The target is an RNA-binding S4 domain-containing protein from Actinomycetes: MSEIQDVPVRLPVKLGQFLKLSGLVDSGSEASDLIASGDVDVDGELETRRGRQLHGGEIVTVTTDAWEARGRVVDASA

The starting binder is a nanobody (VHH) of 120 residues: EVQLVESGGGLVQPGGSLTLSCAASGFTSSKDFMAWYRQAPGKKRELVAGILKDGSIYYDDSVKGRFTISRDNAKNSVYLQMNSLRAEDTAVYYCARFNYTDDDDYDPVWGQGTLVTVSS

Co-folded model of the target and the binder:
């Protein structure tokens, strides 16, 4: 069972960039692979576009055979 | 070639302090997003603190008020001052560089990590 980690980012942010900034992936190609293979949802909805813009408050969930992680998009500009 | 070299990790008692350093080479760190991440045993890596090229600074809520990120442009280095350390801060700490502006195709650069152990 994974906890939801708040990930403060400058908004708006693209989904692919969010995954890299969250630390869940090591590279942009890894981010693209996860997104394209259907391992990522945004607020419970499957998302296959790495360019999906996030505006704050969304919960991004990555679910693979080996692990699951969840991050909340948080506006860091206070 | 682009490199990040972390140092400063170690064993410390709860309530103690450590300063982590990340020396960058092969790029100018003030032009990129630089950040510290940590990975505790059995957990996924998580963002701890970051500093953008415009100087904007982010902290995870769990470290806010205890950790301070800074950048020394003359030394091309980024630091993480960790105060009031707790057992839950025990992790391998990674420095990373991202191109935050134009090109999602840039792969992040990661350091090898430096271990911080907080135990009584």
């Amino acid at each position: 069972m994974s906890e939801i980690q708040d990930v403060p980012v400058r908004l708006p942010v693209k989904l692919g960039q969010f995954l890299k900034l969250s630390g869940l992936v090591d590279s942009g190609s890894e981010a693209s692979d996860l997104i394209a293979s259907g391992d990522v949802d945004v607020d419970g909805e499957l998302e296959t576009r790495r360019g999906r813009q996030l505006h704050g408050g969304e919960i991004v969930t990555v679910t693979t055979d080996a692990w699951e992680a969840r991050g909340r998009v948080v506006d860091a500009s206070a | 070639e682009v490199q990040l070299v972390e140092s400063g990790g170690g064993l410390v008692q709860p309530g103690g302090s450590l300063t982590l350093s990340c020396a960058a080479s092969g790029f100018t760190s003030s032009k990129d997003f630089m950040a510290w991440y940590r990975q505790a045993p059995g957990k996924k890596r998580e963002l701890v603190a970051g500093i953008l090229k415009d100087g904007s600074i982010y902290y995870d809520d769990s470290v806010k008020g205890r950790f301070t990120i800074s950048r020394d442009n003359a030394k091309n280095s980024v630091y993480l001052q960790m105060n009031s350390l707790r057992a839950e801060d025990t992790a391998v700490y990674y420095c990373a560089r991202f191109n935050y502006t134009d090109d999602d195709d840039y792969d992040p650069v990661w350091g090898q990590g430096t271990l911080v152990t907080v135990s009584s």

The site centres on the target's helical residues Lys20 and Leu21 and the following loop, from Gly23 to Ser27. It extends to Pro8 on a strand and to the loop residues Arg10 and Arg50. The nanobody's CDR3 covers the helix, its framework meets the adjoining loop, and CDR2 reaches Pro8. Numbering runs sequentially along each chain and follows no antibody scheme.

All structures and binding effects here come from computation, not experiment. Each variant is built on the running best and compared with it.

We begin with Tyr58Trp in CDR2, where the tyrosine rests against target Pro8. The mutation is predicted to be helpful and is carried forward. Tryptophan keeps the same partner, and its larger ring probably covers the nonpolar proline more fully.

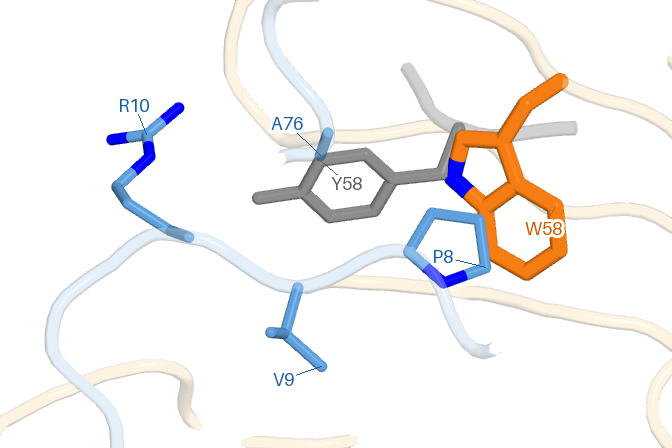
Tyr58Trp, with the old side chain in gray, the new one in orange, and target Pro8, Val9, Arg10 and Ala76 in blue. Throughout, dashed lines are the polar contacts of just the one model drawn; the description keeps to bonds found in a majority of the models.

Leu52Phe, also in CDR2, replaces a leucine that only grazes target Ala76. The modelled interface improves, and Phe52 joins the running best. The ring lies against both Pro8 and Ala76, suggesting that it fills space the leucine leaves open.

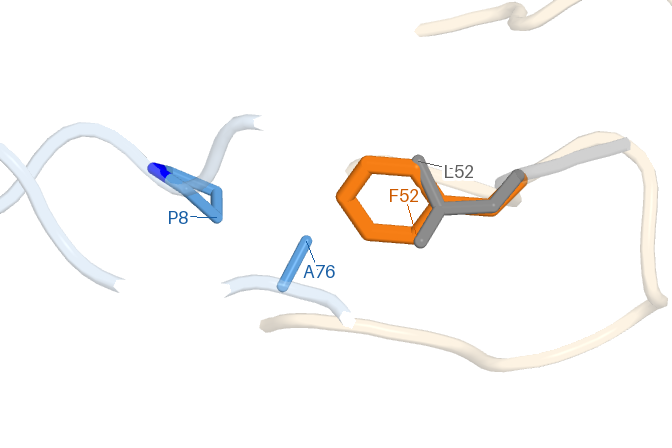
Leu52Phe beside target Pro8 and Ala76.

Phe52Arg/Phe98Ile changes that ring and another in CDR3, which contacts target Lys20 and Leu21. This variant is expected to be a much weaker binder and is set aside. Arg52 brings a positive charge close to target Arg10, while Ile98 reaches only Leu21. Repulsion and lost packing are both plausible causes, but their shares cannot be separated.

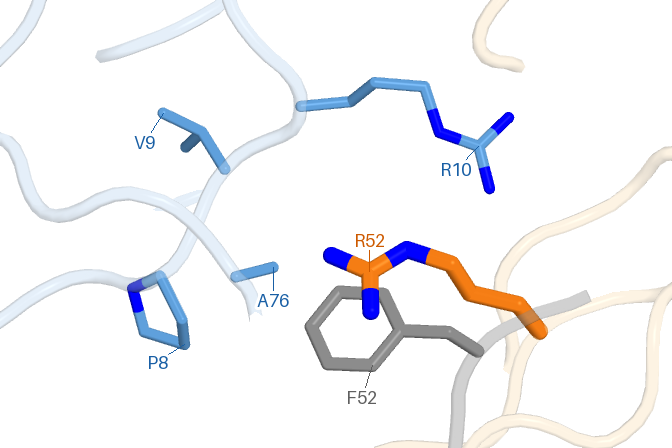
Phe52Arg with target Pro8, Val9, Arg10 and Ala76.

Asp102Thr alters a CDR3 residue in marginal contact with target Lys14. It is predicted to be harmless but no help, so the running best stands. Threonine finds no lasting partner, and the aspartate's charge appears to contribute little.

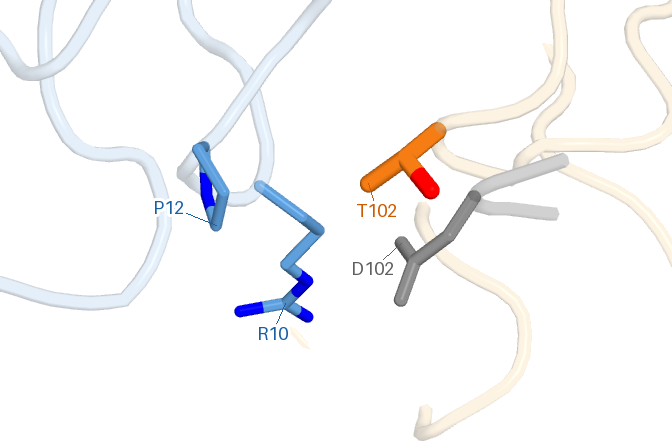
Asp102Thr with target Arg10 and Pro12.

In Asn99Ile, the original CDR3 asparagine just brushes target Gln17. The variant ranks higher and becomes the running best. Isoleucine touches Gln17 just as lightly, so the contacts do not explain the gain.

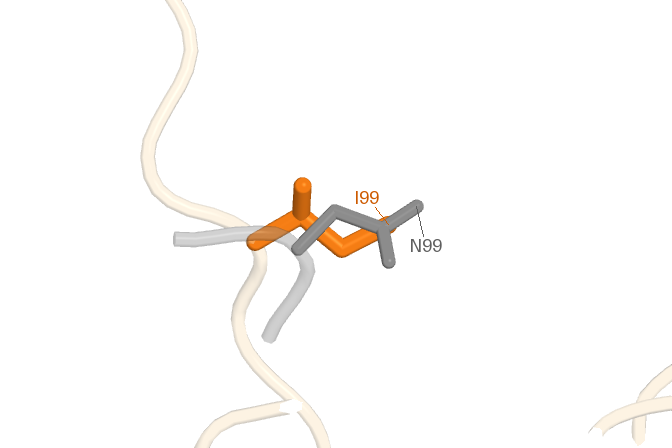
Asn99Ile, with no target residue near enough to be drawn.

Thr101Val exchanges a hydroxyl for a methyl at a CDR3 position whose backbone hydrogen-bonds to target Gln17. The ranking hardly moves, and threonine stays. Valine has no persistent target contact, and binder Asp104 and Asp105 lose links to target Lys20 and Arg50, respectively. Meanwhile binder Asp103 comes against Gln17, so the loop may be settling into a comparable arrangement.

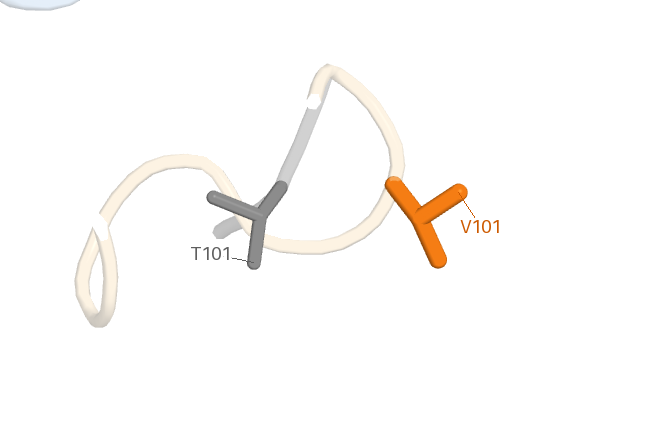
Thr101Val, with the old binder laid onto the new pose and no target residue close enough to show.

Phe52Gln/Asp104Tyr involves two loops. In the current model, Phe52 lies against target Arg10 and Ala76, while Asp104 has a salt bridge to target Arg50 and a backbone hydrogen bond to Lys20. The pair is predicted to destabilize the complex and is dropped. Gln52 only skims Ala76, and binder Asp54 and Ser56 lose their bonds to Arg10. Tyr104 keeps the backbone bond and meets target Gln17, but cannot form a salt bridge. Either mutation could be responsible.

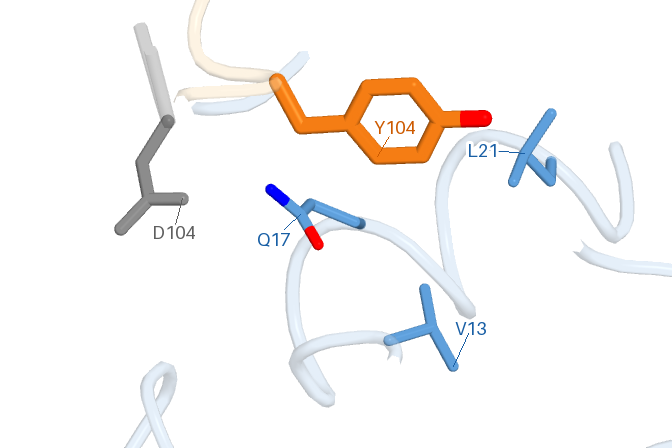
Asp104Tyr near target Val13, Gln17 and Leu21, with the old binder laid onto the new pose.

Pro108Ser replaces a CDR3 proline that sits against target Lys20. The modelled interface deteriorates, so proline is retained. Serine hydrogen-bonds to the backbone of target Asp26, but contacts shift elsewhere: binder Phe52 and Ser56 let go of target Arg10, and Tyr100 of target Leu21. Proline restricts the backbone, and that stiffness may be worth more than the new bond.

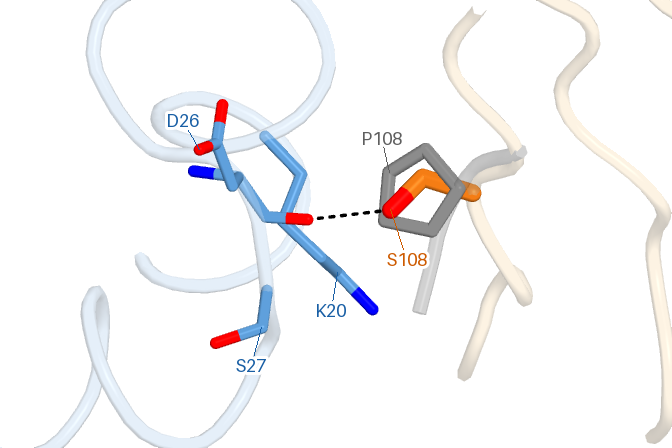
Pro108Ser with target Lys20, Asp26 and Ser27.

Next is Tyr100Leu in CDR3. The tyrosine contacts target Arg10 and Leu21 and hydrogen-bonds to the Arg10 backbone. The variant ranks about level with the running best and is not adopted. Leucine holds only Leu21, which suggests that nonpolar contact there is enough at this position.

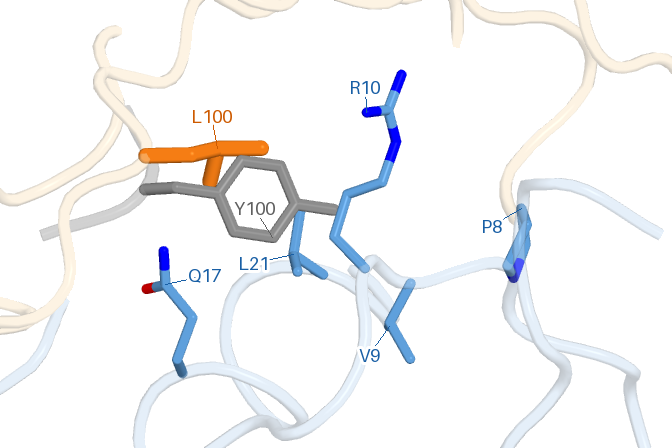
Tyr100Leu among target Pro8, Val9, Arg10, Gln17 and Leu21.

Phe52Thr puts a small polar residue in place of the ring lying on target Arg10 and Ala76. It is predicted to be very harmful, and Phe52 remains. Threonine scarcely reaches Arg10, and binder Asp54 and Ser56 lose their bonds to it, as in the variant containing Gln52. The ring probably both supplies packing and helps position the arginine for its polar partners.

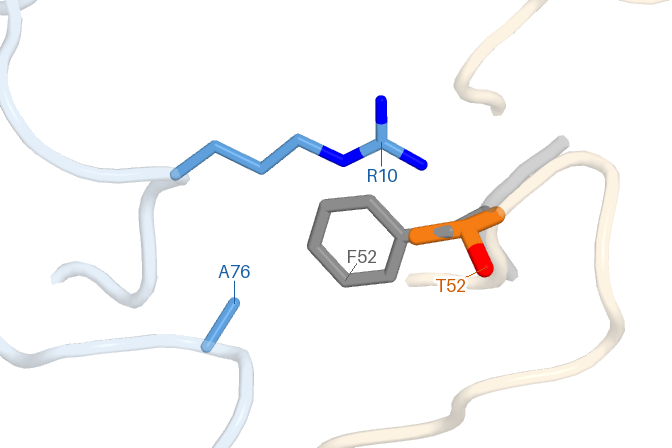
Phe52Thr beside target Arg10 and Ala76.

Asp105Ser changes a CDR3 aspartate that forms a salt bridge with target Arg50. Predicted binding is essentially unchanged, as is the running best. Serine makes only a glancing contact with target Lys20. Salt bridges open to water often yield little net energy, which may be the case here.

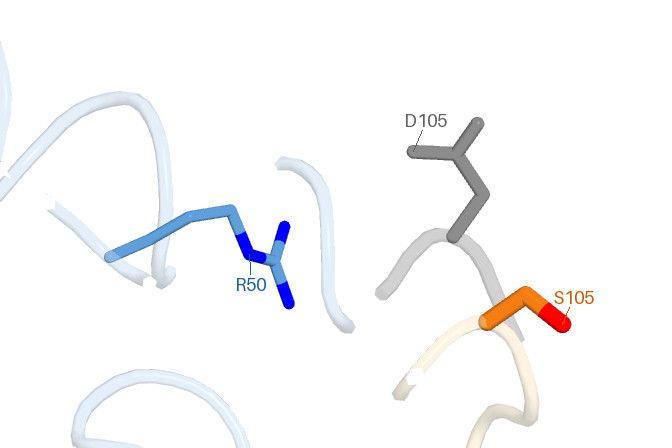
Asp105Ser with target Arg50.

Trp58Tyr restores the starting residue where tryptophan now touches both Asp6 and Pro8 of the target. The variant ranks lower and is discarded. Tyrosine reaches Pro8 alone, consistent with a benefit from the wider ring, although CDR3 also loses contacts with target Arg50.

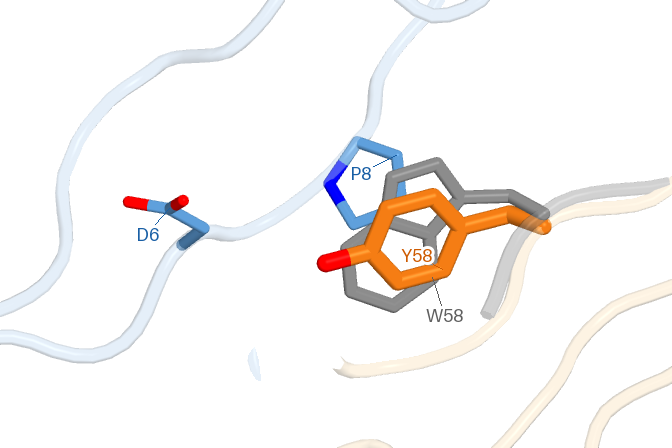
Trp58Tyr beside target Asp6 and Pro8.

Trp58Leu/Pro108Tyr replaces the same tryptophan along with the proline that contacts target Lys20. Together they are predicted to destabilize the complex severely, and neither is kept. Leu58 touches target Pro8, Val9 and Ala76, while Tyr108 meets Lys20 and Asp26 and bonds to the Lys20 backbone. However, binder Phe52, Asp104 and Trp110 each lose a contact. The new side chains may gain their partners by displacing other parts of the interface.

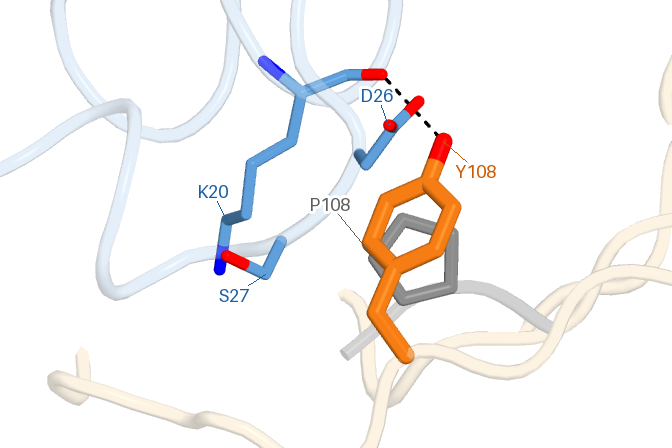
Pro108Tyr with target Lys20, Asp26 and Ser27.

Asp54Tyr concerns the CDR2 aspartate that forms a salt bridge with target Arg10. A far weaker binder is expected, so aspartate stays. Tyrosine has no stable partner, binder Phe52 and Ser56 lose Arg10, and binder Lys53 ends up near that like charge. Unlike the charge on Asp105, this one seems to organize a whole cluster of contacts.

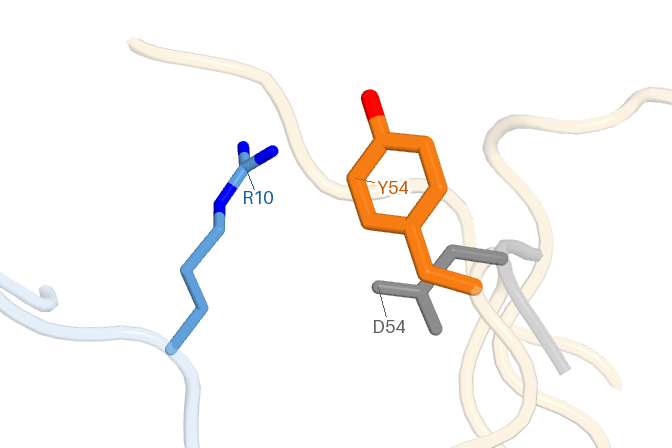
Asp54Tyr with target Arg10.

In Ser56Val/Phe98Tyr, the original serine hydrogen-bonds to target Arg10, and the phenylalanine lies against target Gln17, Lys20 and Leu21. The pair is predicted to stabilize the complex, and both enter the running best. Tyr98 keeps the packing against Lys20 and Leu21 and adds a hydrogen bond to Gln17, while binder Asp104 gains a salt bridge to Lys20. Val56 only brushes Arg10 and Ala76. The added hydroxyl is a plausible explanation, but neither mutation is tested alone.

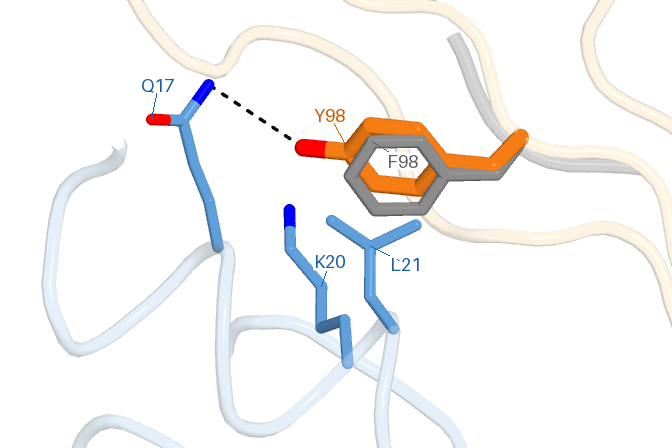
Phe98Tyr with target Gln17, Lys20 and Leu21.

Trp58Tyr is now made in this new background, where tryptophan still spans target Asp6 and Pro8. It is predicted to be harmful, and Trp58 is retained. Once more tyrosine contacts only Pro8, strengthening the inference that ring size matters.

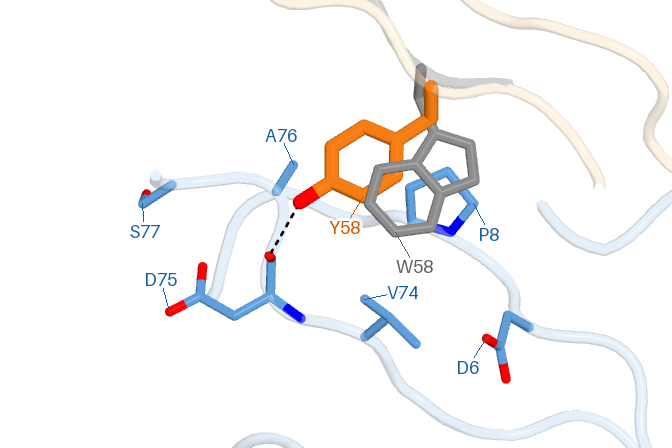
Trp58Tyr with target Asp6, Pro8 and Val74 through Ser77.

Trp58Ser/Asp107Lys changes that tryptophan and a CDR3 aspartate that touches target Ser27 and hydrogen-bonds to the Gly28 backbone. The modelled interface deteriorates sharply, and the running best is unchanged. Ser58 retains only Pro8, Lys107 has no settled contact, and binder Tyr98 loses its bond to target Gln17. A lysine side chain cannot accept a hydrogen bond and serine offers little surface, so both may contribute.

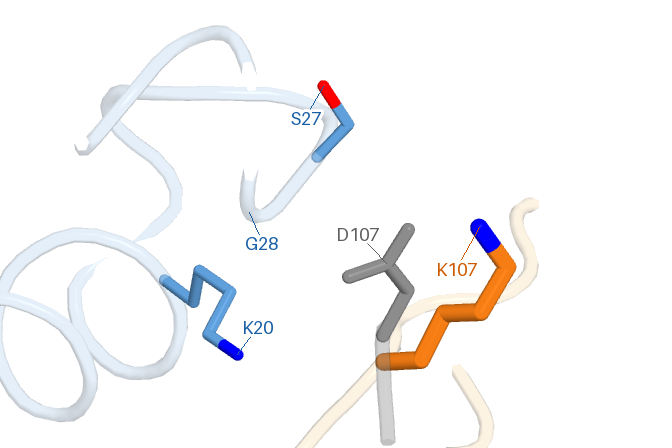
Asp107Lys with target Lys20, Ser27 and Gly28.

The best design overall carries Leu52Phe/Ser56Val/Tyr58Trp/Phe98Tyr/Asn99Ile. It ranks far higher than the start, and its interface is predicted with confidence.

Its sequence is: EVQLVESGGGLVQPGGSLTLSCAASGFTSSKDFMAWYRQAPGKKRELVAGIFKDGVIWYDDSVKGRFTISRDNAKNSVYLQMNSLRAEDTAVYYCARYIYTDDDDYDPVWGQGTLVTVSS

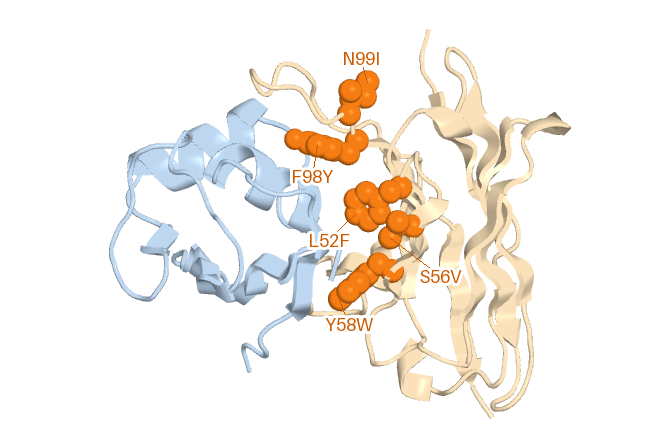
The final complex, with the target in pale blue, the binder in pale orange and side chains that differ from the start as orange spheres.

What does this target want from a binder? In CDR2, the predictions favor large aromatic rings around target Pro8: tryptophan at binder position 58, reaching Asp6, and phenylalanine at 52, reaching Arg10 and Ala76. They also favor aspartate at 54 to pair with target Arg10.

In CDR3, they favor a ring at 98 against target Lys20 and Leu21, best as tyrosine together with valine at 56. Proline is preferred at 108, and isoleucine at 99 for reasons that remain unclear. Binder positions 100, 101, 102 and 105 each tolerate the one substitution tried. Framework residues Tyr37, Lys44, Arg45 and Trp110 line the target loop from Gly23 to Asp26, but are never varied.

The predictions argue against a small polar residue at 52, tyrosine at 54, a smaller ring at 58 and serine at 108. With less certainty, because the evidence comes from paired mutations, they also discourage placing a positive charge beside target Arg10 or giving up the binder's aspartates at 104 and 107.